# Side-chain replacements in a minibinder against an ABM domain-containing protein

The target was an ABM domain-containing protein from Rhizobiaceae.

Target sequence: MVYIIAYLTAHAGKGDEVVALTTPLIEATLKEAGCVSYELYRKPTDPDALVFVETWKDRAAIDAHFAEPHLKAFQTAAANLLASARVEIVHPEKIEVV

Starting binder sequence: HHLREQLRELIRKLIRLLIEKAETKRDAAEDIARRRRNAGADGTTPAQLRAQVERVRADAQMQVWFFNVQISDTIQRIERVLKAMQ

In silico complex, binder last:
């Protein structure tokens, strides 16, 4: 299990446009064999602040995802709507469920 | 003068971002070429080589995307400064 946390900040007032672009991205990504979960969340106090929380079977699944046309299409369409982006790939040593 | 200095700083940032994007692409291509030249002699199997190349390419694509976000932001800021100078 490998996690991705992707922080996206849209330009002021562009959060809804970015969210709309994520629908086809999410639908296609959930069909990838290596995708375990792929969820978009929005900050309650800032509608332009978004986060993807993703789980992947392994690092190779992430490498395949980064090459997918549906991710590239989102990146192209969203690049001018975003003020910043940050992606973290997390290899957990341990996961405790409480 | 204030707006002109701000514009100069934004243009310098844009040029640096474009150079860093180009260097990222070049460095990835060189890394891939090096791995292909060295495979076999270093014990790397064809399957391992394909995985290494995929990772280098995918990482470079993600880095290029981060530069593209910053380039787009910088262009928008330049446009705002230019409008303010009218």
């Amino acid at each position: 299990m490998v996690y991705i946390i992707a922080y996206l900040t849209a330009h002021a007032g562009k959060g809804d446009e970015v969210v709309a672009l994520t629908t086809p991205l999410i639908e296609a990504t959930l069909k990838e064999a290596g995708c375990v979960s792929y969820e978009l969340y929005r900050k309650p106090t800032d509608p332009d602040a978004l986060v993807f929380v993703e789980t992947w079977k392994d690092r190779a699944a992430i490498d395949a995802h980064f090459a997918e046309p549906h991710l590239k299409a989102f990146q192209t369409a969203a690049a001018n709507l975003l003020a910043s982006a940050r992606v973290e790939i997390v290899h957990p040593e341990k996961i405790e469920v409480v | 003068h204030h707006l002109r200095e701000q514009l100069r700083e934004l243009i310098r940032k844009l040029i640096r971002l474009l150079i860093e994007k180009a260097e990222t692409k070049r460095d990835a291509a060189e890394d891939i070429a090096r791995r292909r030249r060295n495979a076999g002699a270093d014990g790397t199997t064809p399957a391992q080589l394909r995985a290494q190349v995929e990772r280098v390419r995918a990482d470079a694509q993600m880095q290029v995307w981060f530069f593209n976000v910053q380039i787009s932001d910088t262009i928008q800021r330049i446009e705002r400064v230019l409008k303010a100078m009218q």

All structures and outcomes here were predicted by computation, and none was measured in the laboratory.

## Trial 1

Tryptophan was put in place of Ala58, a residue in the binder's second helix that rested against target Phe66. The predicted outcome was a large loss of affinity. No reliable bound arrangement emerged, which suggested that the rigid double ring did not fit where a methyl group had sat.

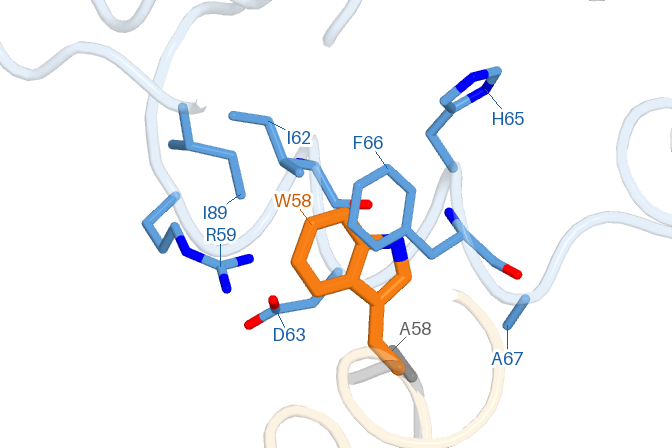
Tryptophan (orange) in place of Ala58 (gray), overlaid on the earlier pose, with target residues in blue, including Asp63, Phe66 and Ala67. Dashes in these pictures mark polar contacts in a single prediction; the description keeps to bonds found in a majority of the models.

## Trial 2

Aspartate took the place of binder Arg55, which lay against target Arg59, a like charge, and formed a salt bridge with target Asp63. The modelled result was much weaker binding. The variant could not be positioned with confidence, probably because attraction to Asp63 had turned into repulsion.

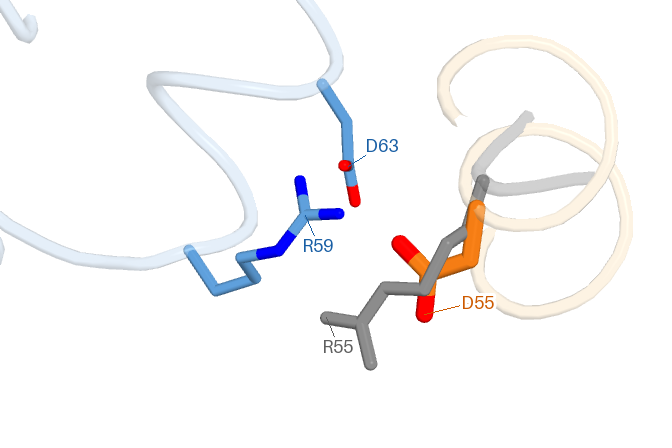
Aspartate in place of Arg55, overlaid on the earlier pose beside target Arg59 and Asp63.

## Trial 3

Lysine was tried in place of binder Ala58, the small neighbour of target Phe66. The change was predicted to hurt binding badly. No dependable complex was obtained, but a long, charged side chain may have been costly to bury against an aromatic ring.

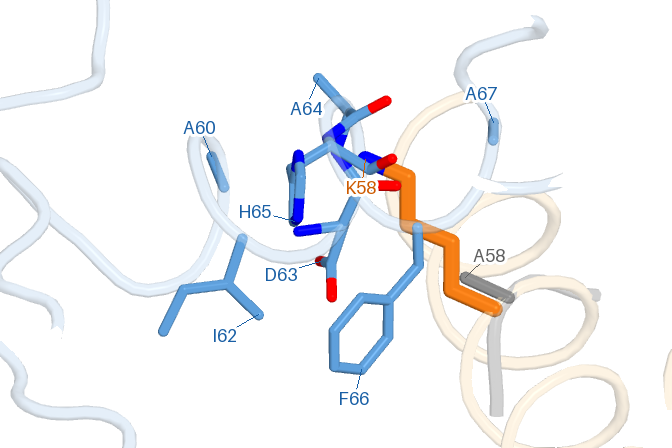
Lysine in place of Ala58, overlaid on the earlier pose near target Asp63, Phe66 and Ala67.

## Trial 4

Glutamine went in place of binder Ala58, again facing target Phe66. All told, this variant was expected to bind about as well as the starting design, and alanine stayed. Glutamine touched Phe66 and also reached target Ala67. A flexible, uncharged side chain could apparently be accommodated, although the added contact brought no evident benefit.

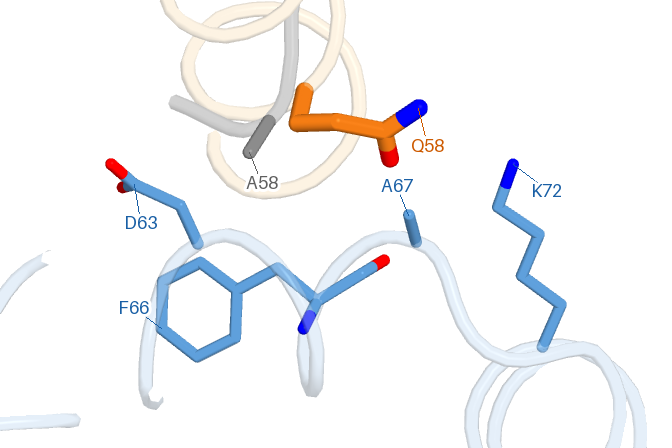
Glutamine in place of Ala58, with target Asp63, Phe66, Ala67 and Lys72.

## Trial 5

Tyrosine was put in place of binder Val69, which nestled against target Leu82 and Ser84. The prediction placed the variant far below the best design so far. Its position on the target was uncertain; the likely difficulty was fitting a large ring into a space suited to compact valine.

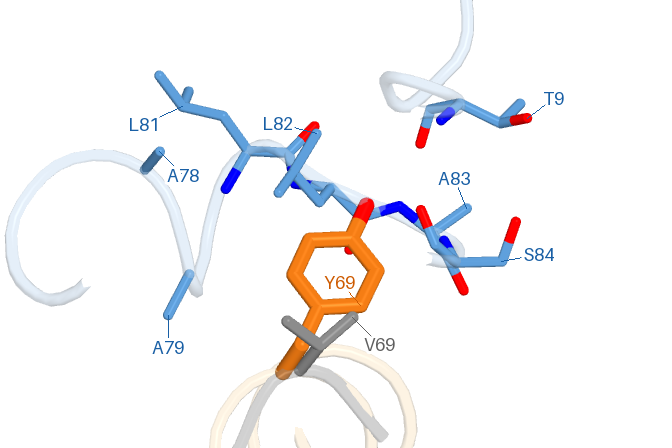
Tyrosine in place of Val69, overlaid on the earlier pose near target Leu82, Ala83 and Ser84.

## Trial 6

Valine took the place of binder Arg55, which touched target Arg59 and paired with target Asp63. The predicted outcome was a loss of affinity. No trustworthy pose was found, but a short hydrocarbon side chain cannot form a salt bridge, and that plausibly accounted for the decline.

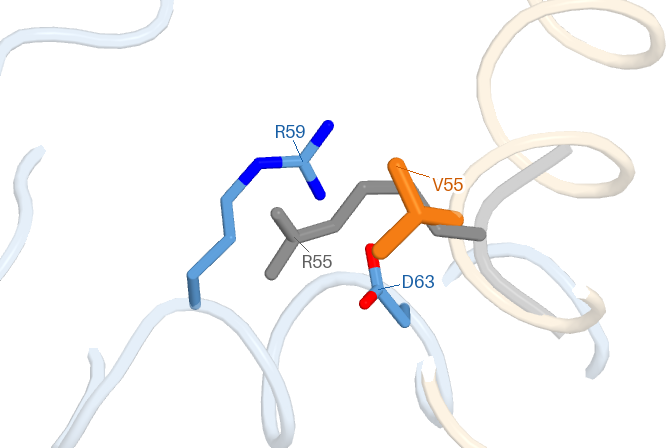
Valine in place of Arg55, overlaid on the earlier pose beside target Arg59 and Asp63.

## Trial 7

Glutamate was tried in place of binder Arg55, next to target Arg59 and Asp63. The computed result was a large loss of binding, and the model gave no convincing complex. Glutamate might in principle have paired with Arg59, but as with aspartate, giving up the positive partner of Asp63 seemed to matter more.

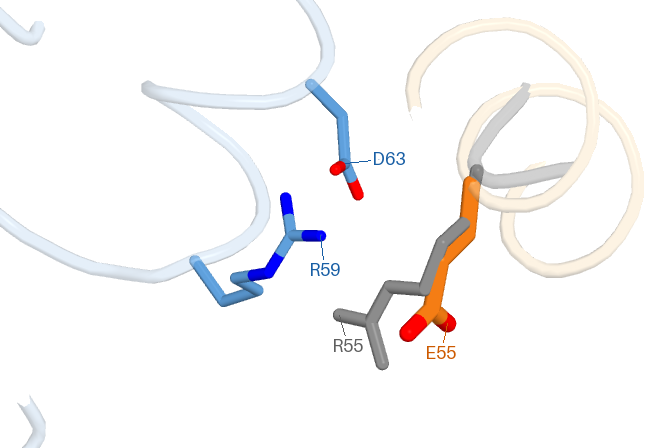
Glutamate in place of Arg55, overlaid on the earlier pose beside target Arg59 and Asp63.

## Trial 8

Tyrosine went in place of binder Arg55, the salt-bridge partner of target Asp63. The change was predicted to harm binding severely, and the bound arrangement was left in doubt. Size and a hydrogen-bonding hydroxyl were apparently no substitute for arginine's charge and flexible reach.

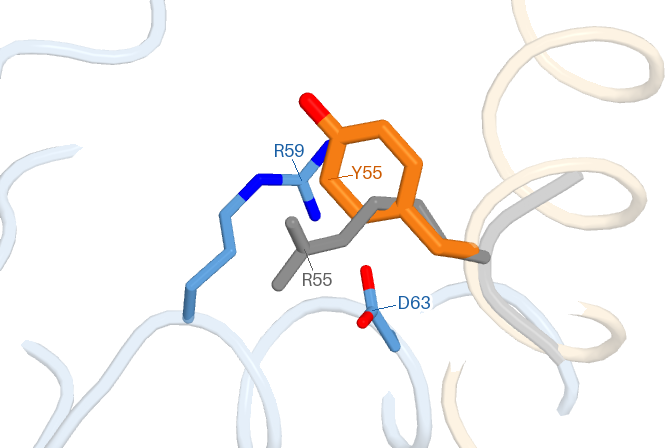
Tyrosine in place of Arg55, overlaid on the earlier pose beside target Arg59 and Asp63.

## Trial 9

Alanine was put in place of Glu54, which sat in the binder's second helix without any consistent contact with the target. Overall, the variant was expected to bind much more strongly, and it became the best design so far.

Ala54 made no lasting contact either, but binder Gln61 gained a hydrogen bond to target Gln75. The effect was presumably indirect. Alanine favors helix formation, and removing a negative charge may have left neighbouring Arg55 freer to engage the target, although the contacts established neither explanation.

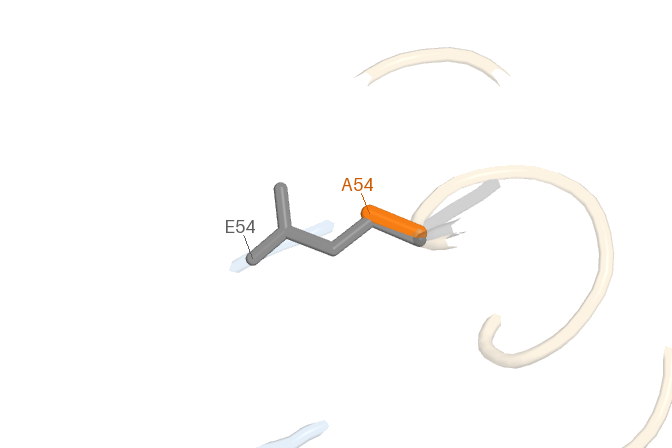
Alanine in place of Glu54, with no target residue near enough to be drawn.

## Trial 10

With Ala54 carried forward, valine took the place of binder Gln76. The glutamine lay against target His11 and formed hydrogen bonds to it and to the backbone of target Asn80. Modelling placed the variant below the best design so far, and glutamine stayed. Valine still touched His11, but its nonpolar side chain made neither hydrogen bond, which probably explained the loss.

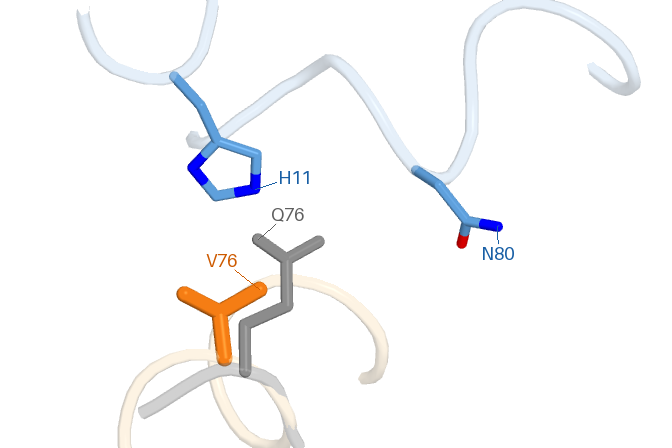
Valine in place of Gln76, with target His11 and Asn80.

## Trial 11

Serine was tried in place of binder Asp73, which leaned on target His11. The predicted outcome was a gain of affinity, and serine was kept alongside Ala54. It only grazed target His11 and Ala83, so tighter packing did not explain the gain. A small, neutral side chain may have been easier to hold at the interface than a carboxylate with no salt bridge to the target.

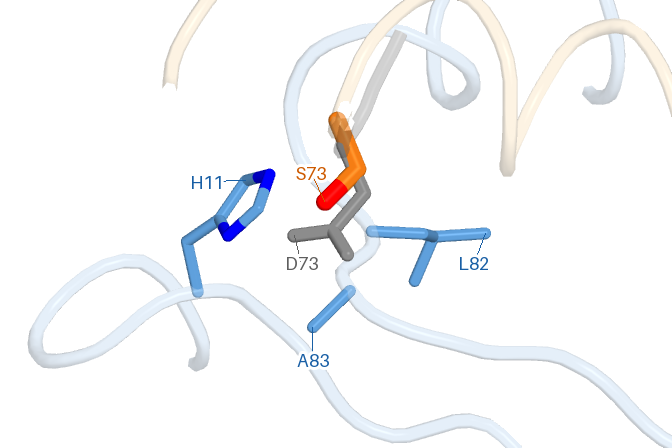
Serine in place of Asp73, with target His11, Leu82 and Ala83.

## Trial 12

Lysine went in place of binder Arg57, which had no persistent contact with the target. The modelled result was no real change in binding, and arginine was retained. Lysine likewise found no regular partner, so exchanging one positive side chain for another probably altered little at the interface.

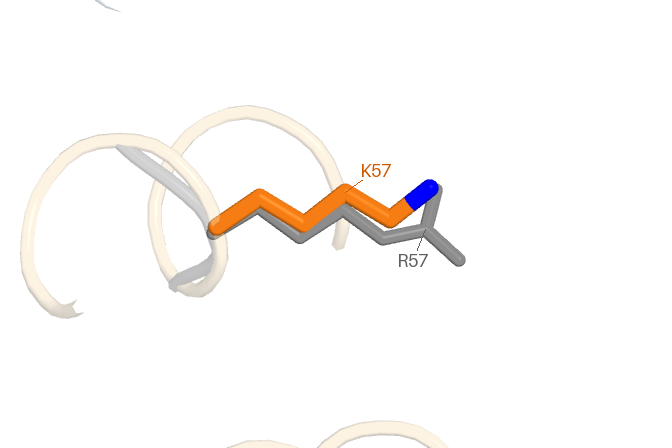
Lysine in place of Arg57, with no target residue near enough to be drawn.

## Trial 13

Leucine was put in place of the binder's own Phe66, which rested on the target's strand residues Ala85 and Val87. The change was predicted to help binding, and it joined Ala54 and Ser73.

Leucine kept only the contact with Ala85, while binder Gln61 now lay against target Phe66 and formed a hydrogen bond to its backbone. A smaller side chain may have let the helix settle more favorably, trading one local contact for others farther along.

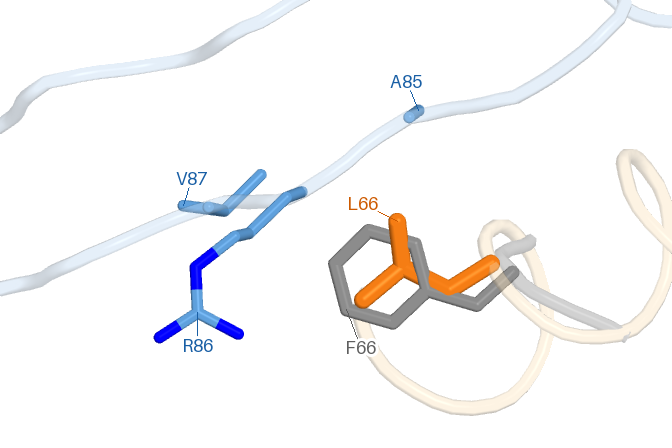
Leucine in place of binder Phe66, with target Ala85, Arg86 and Val87.

## Trial 14

Isoleucine took the place of binder Ala58, which by now touched both Asp63 and Phe66 of the target. On balance, the variant was expected to bind more weakly, and it was set aside. Isoleucine kept both contacts, but binder Gln61 lost its packing and hydrogen bond with target Phe66. Unlike glutamine, isoleucine branches next to the backbone, and that bulk may have propped the helix away.

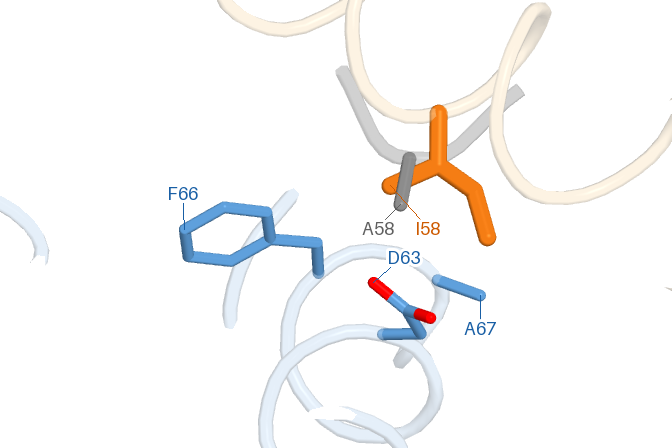
Isoleucine in place of Ala58, with target Asp63, Phe66 and Ala67.

## Trial 15

Valine was tried in place of binder Leu66, which sat against target Ala85. The prediction put it about level with the best design so far, and leucine stayed. Valine scarcely reached Ala85, but binder Met62 now met target Val87, binder Trp65 met target Leu8, and binder Gln61 gained a hydrogen bond to target Gln75. These additions may have offset the looser local fit.

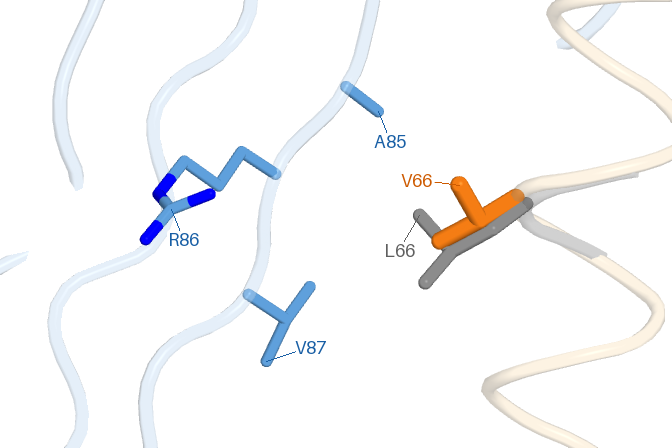
Valine in place of Leu66, with target Ala85, Arg86 and Val87.

## Trial 16

Tyrosine went in place of binder Met62, another neighbour of target Phe66. The predicted outcome was a large loss of affinity. Tyrosine kept that contact and added target Leu71 and Val87, yet binder Ala58 parted from target Asp63, and binder Gln61 lost its hold on target Phe66. The stiff ring seemed to win its own contacts by displacing the surrounding helix.

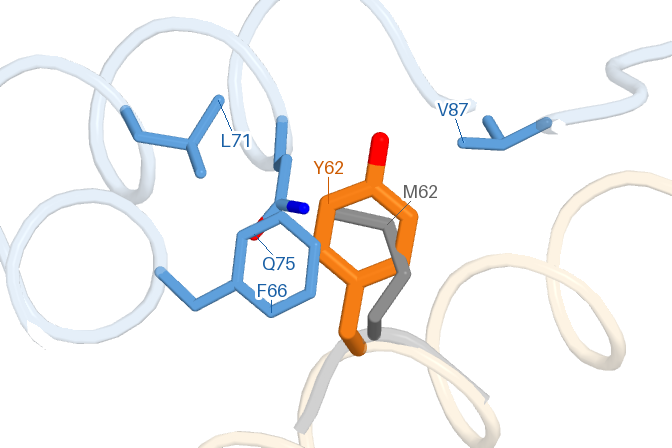
Tyrosine in place of Met62, with target Phe66, Leu71, Gln75 and Val87.

## Trial 17

Valine was again put in place of binder Arg55, now in the design carrying Ala54, Ser73 and Leu66. The arginine still touched target Arg59 and paired with target Asp63. The computed result was a large loss of binding.

Valine touched Asp63 without a salt bridge. Binder Ala58 shifted from target Asp63 to target Ala67, and binder Gln61 lost both interactions with target Phe66. This suggested that arginine helped to position the whole stretch of helix.

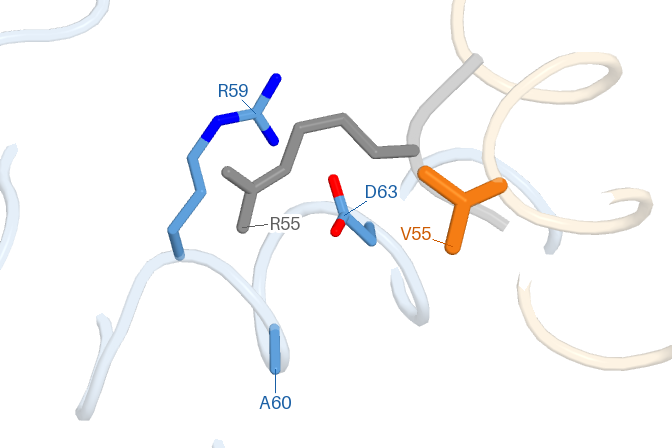
Valine in place of Arg55, with target Arg59, Ala60 and Asp63.

## The best design

The best design overall carried alanine in place of Glu54, leucine in place of Phe66 and serine in place of Asp73. It was predicted to bind far better than the starting design, and its interface was modelled with confidence. In that model, binder Ser73 touched target Ala83 and formed a hydrogen bond to its backbone, while binder Ser72 formed one to target Asn80.

Final binder sequence: HHLREQLRELIRKLIRLLIEKAETKRDAAEDIARRRRNAGADGTTPAQLRAQVARVRADAQMQVWLFNVQISSTIQRIERVLKAMQ

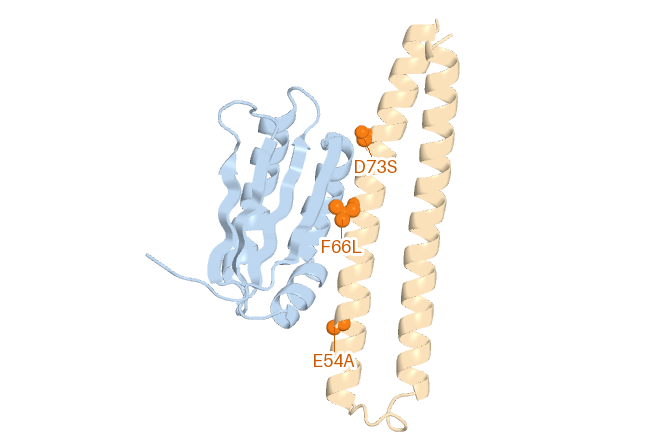
The final complex, with the target pale blue, the binder pale orange and the side chains that differ from the start as orange spheres.

## What this target wants from a binder

The predictions favored a helix with polar contacts at both ends of a largely hydrophobic middle. At one end, binder Arg55 paired with target Asp63, and acidic, aliphatic and aromatic replacements all fared worse. At the other, the hydrogen-bonding Gln76 was preferred to valine, and serine was preferred to aspartate at binder position 73. Just outside the interface, alanine was strongly favored over glutamate at position 54.

In the binder's middle, the predictions favored modest or flexible side chains: alanine or glutamine at 58, methionine at 62, leucine or valine at 66, and valine at 69. They argued against the large rings tried at these four positions, and against lysine or isoleucine at 58. Several weaker variants also lost the contacts between binder Gln61 and target Phe66, so these appeared worth preserving.

Binder Asp59 paired with target Arg59, and binder Trp65 lay across target Gln75, Leu82 and Ala85. Both belonged to the modelled interface, but neither was varied, so their importance remained untested.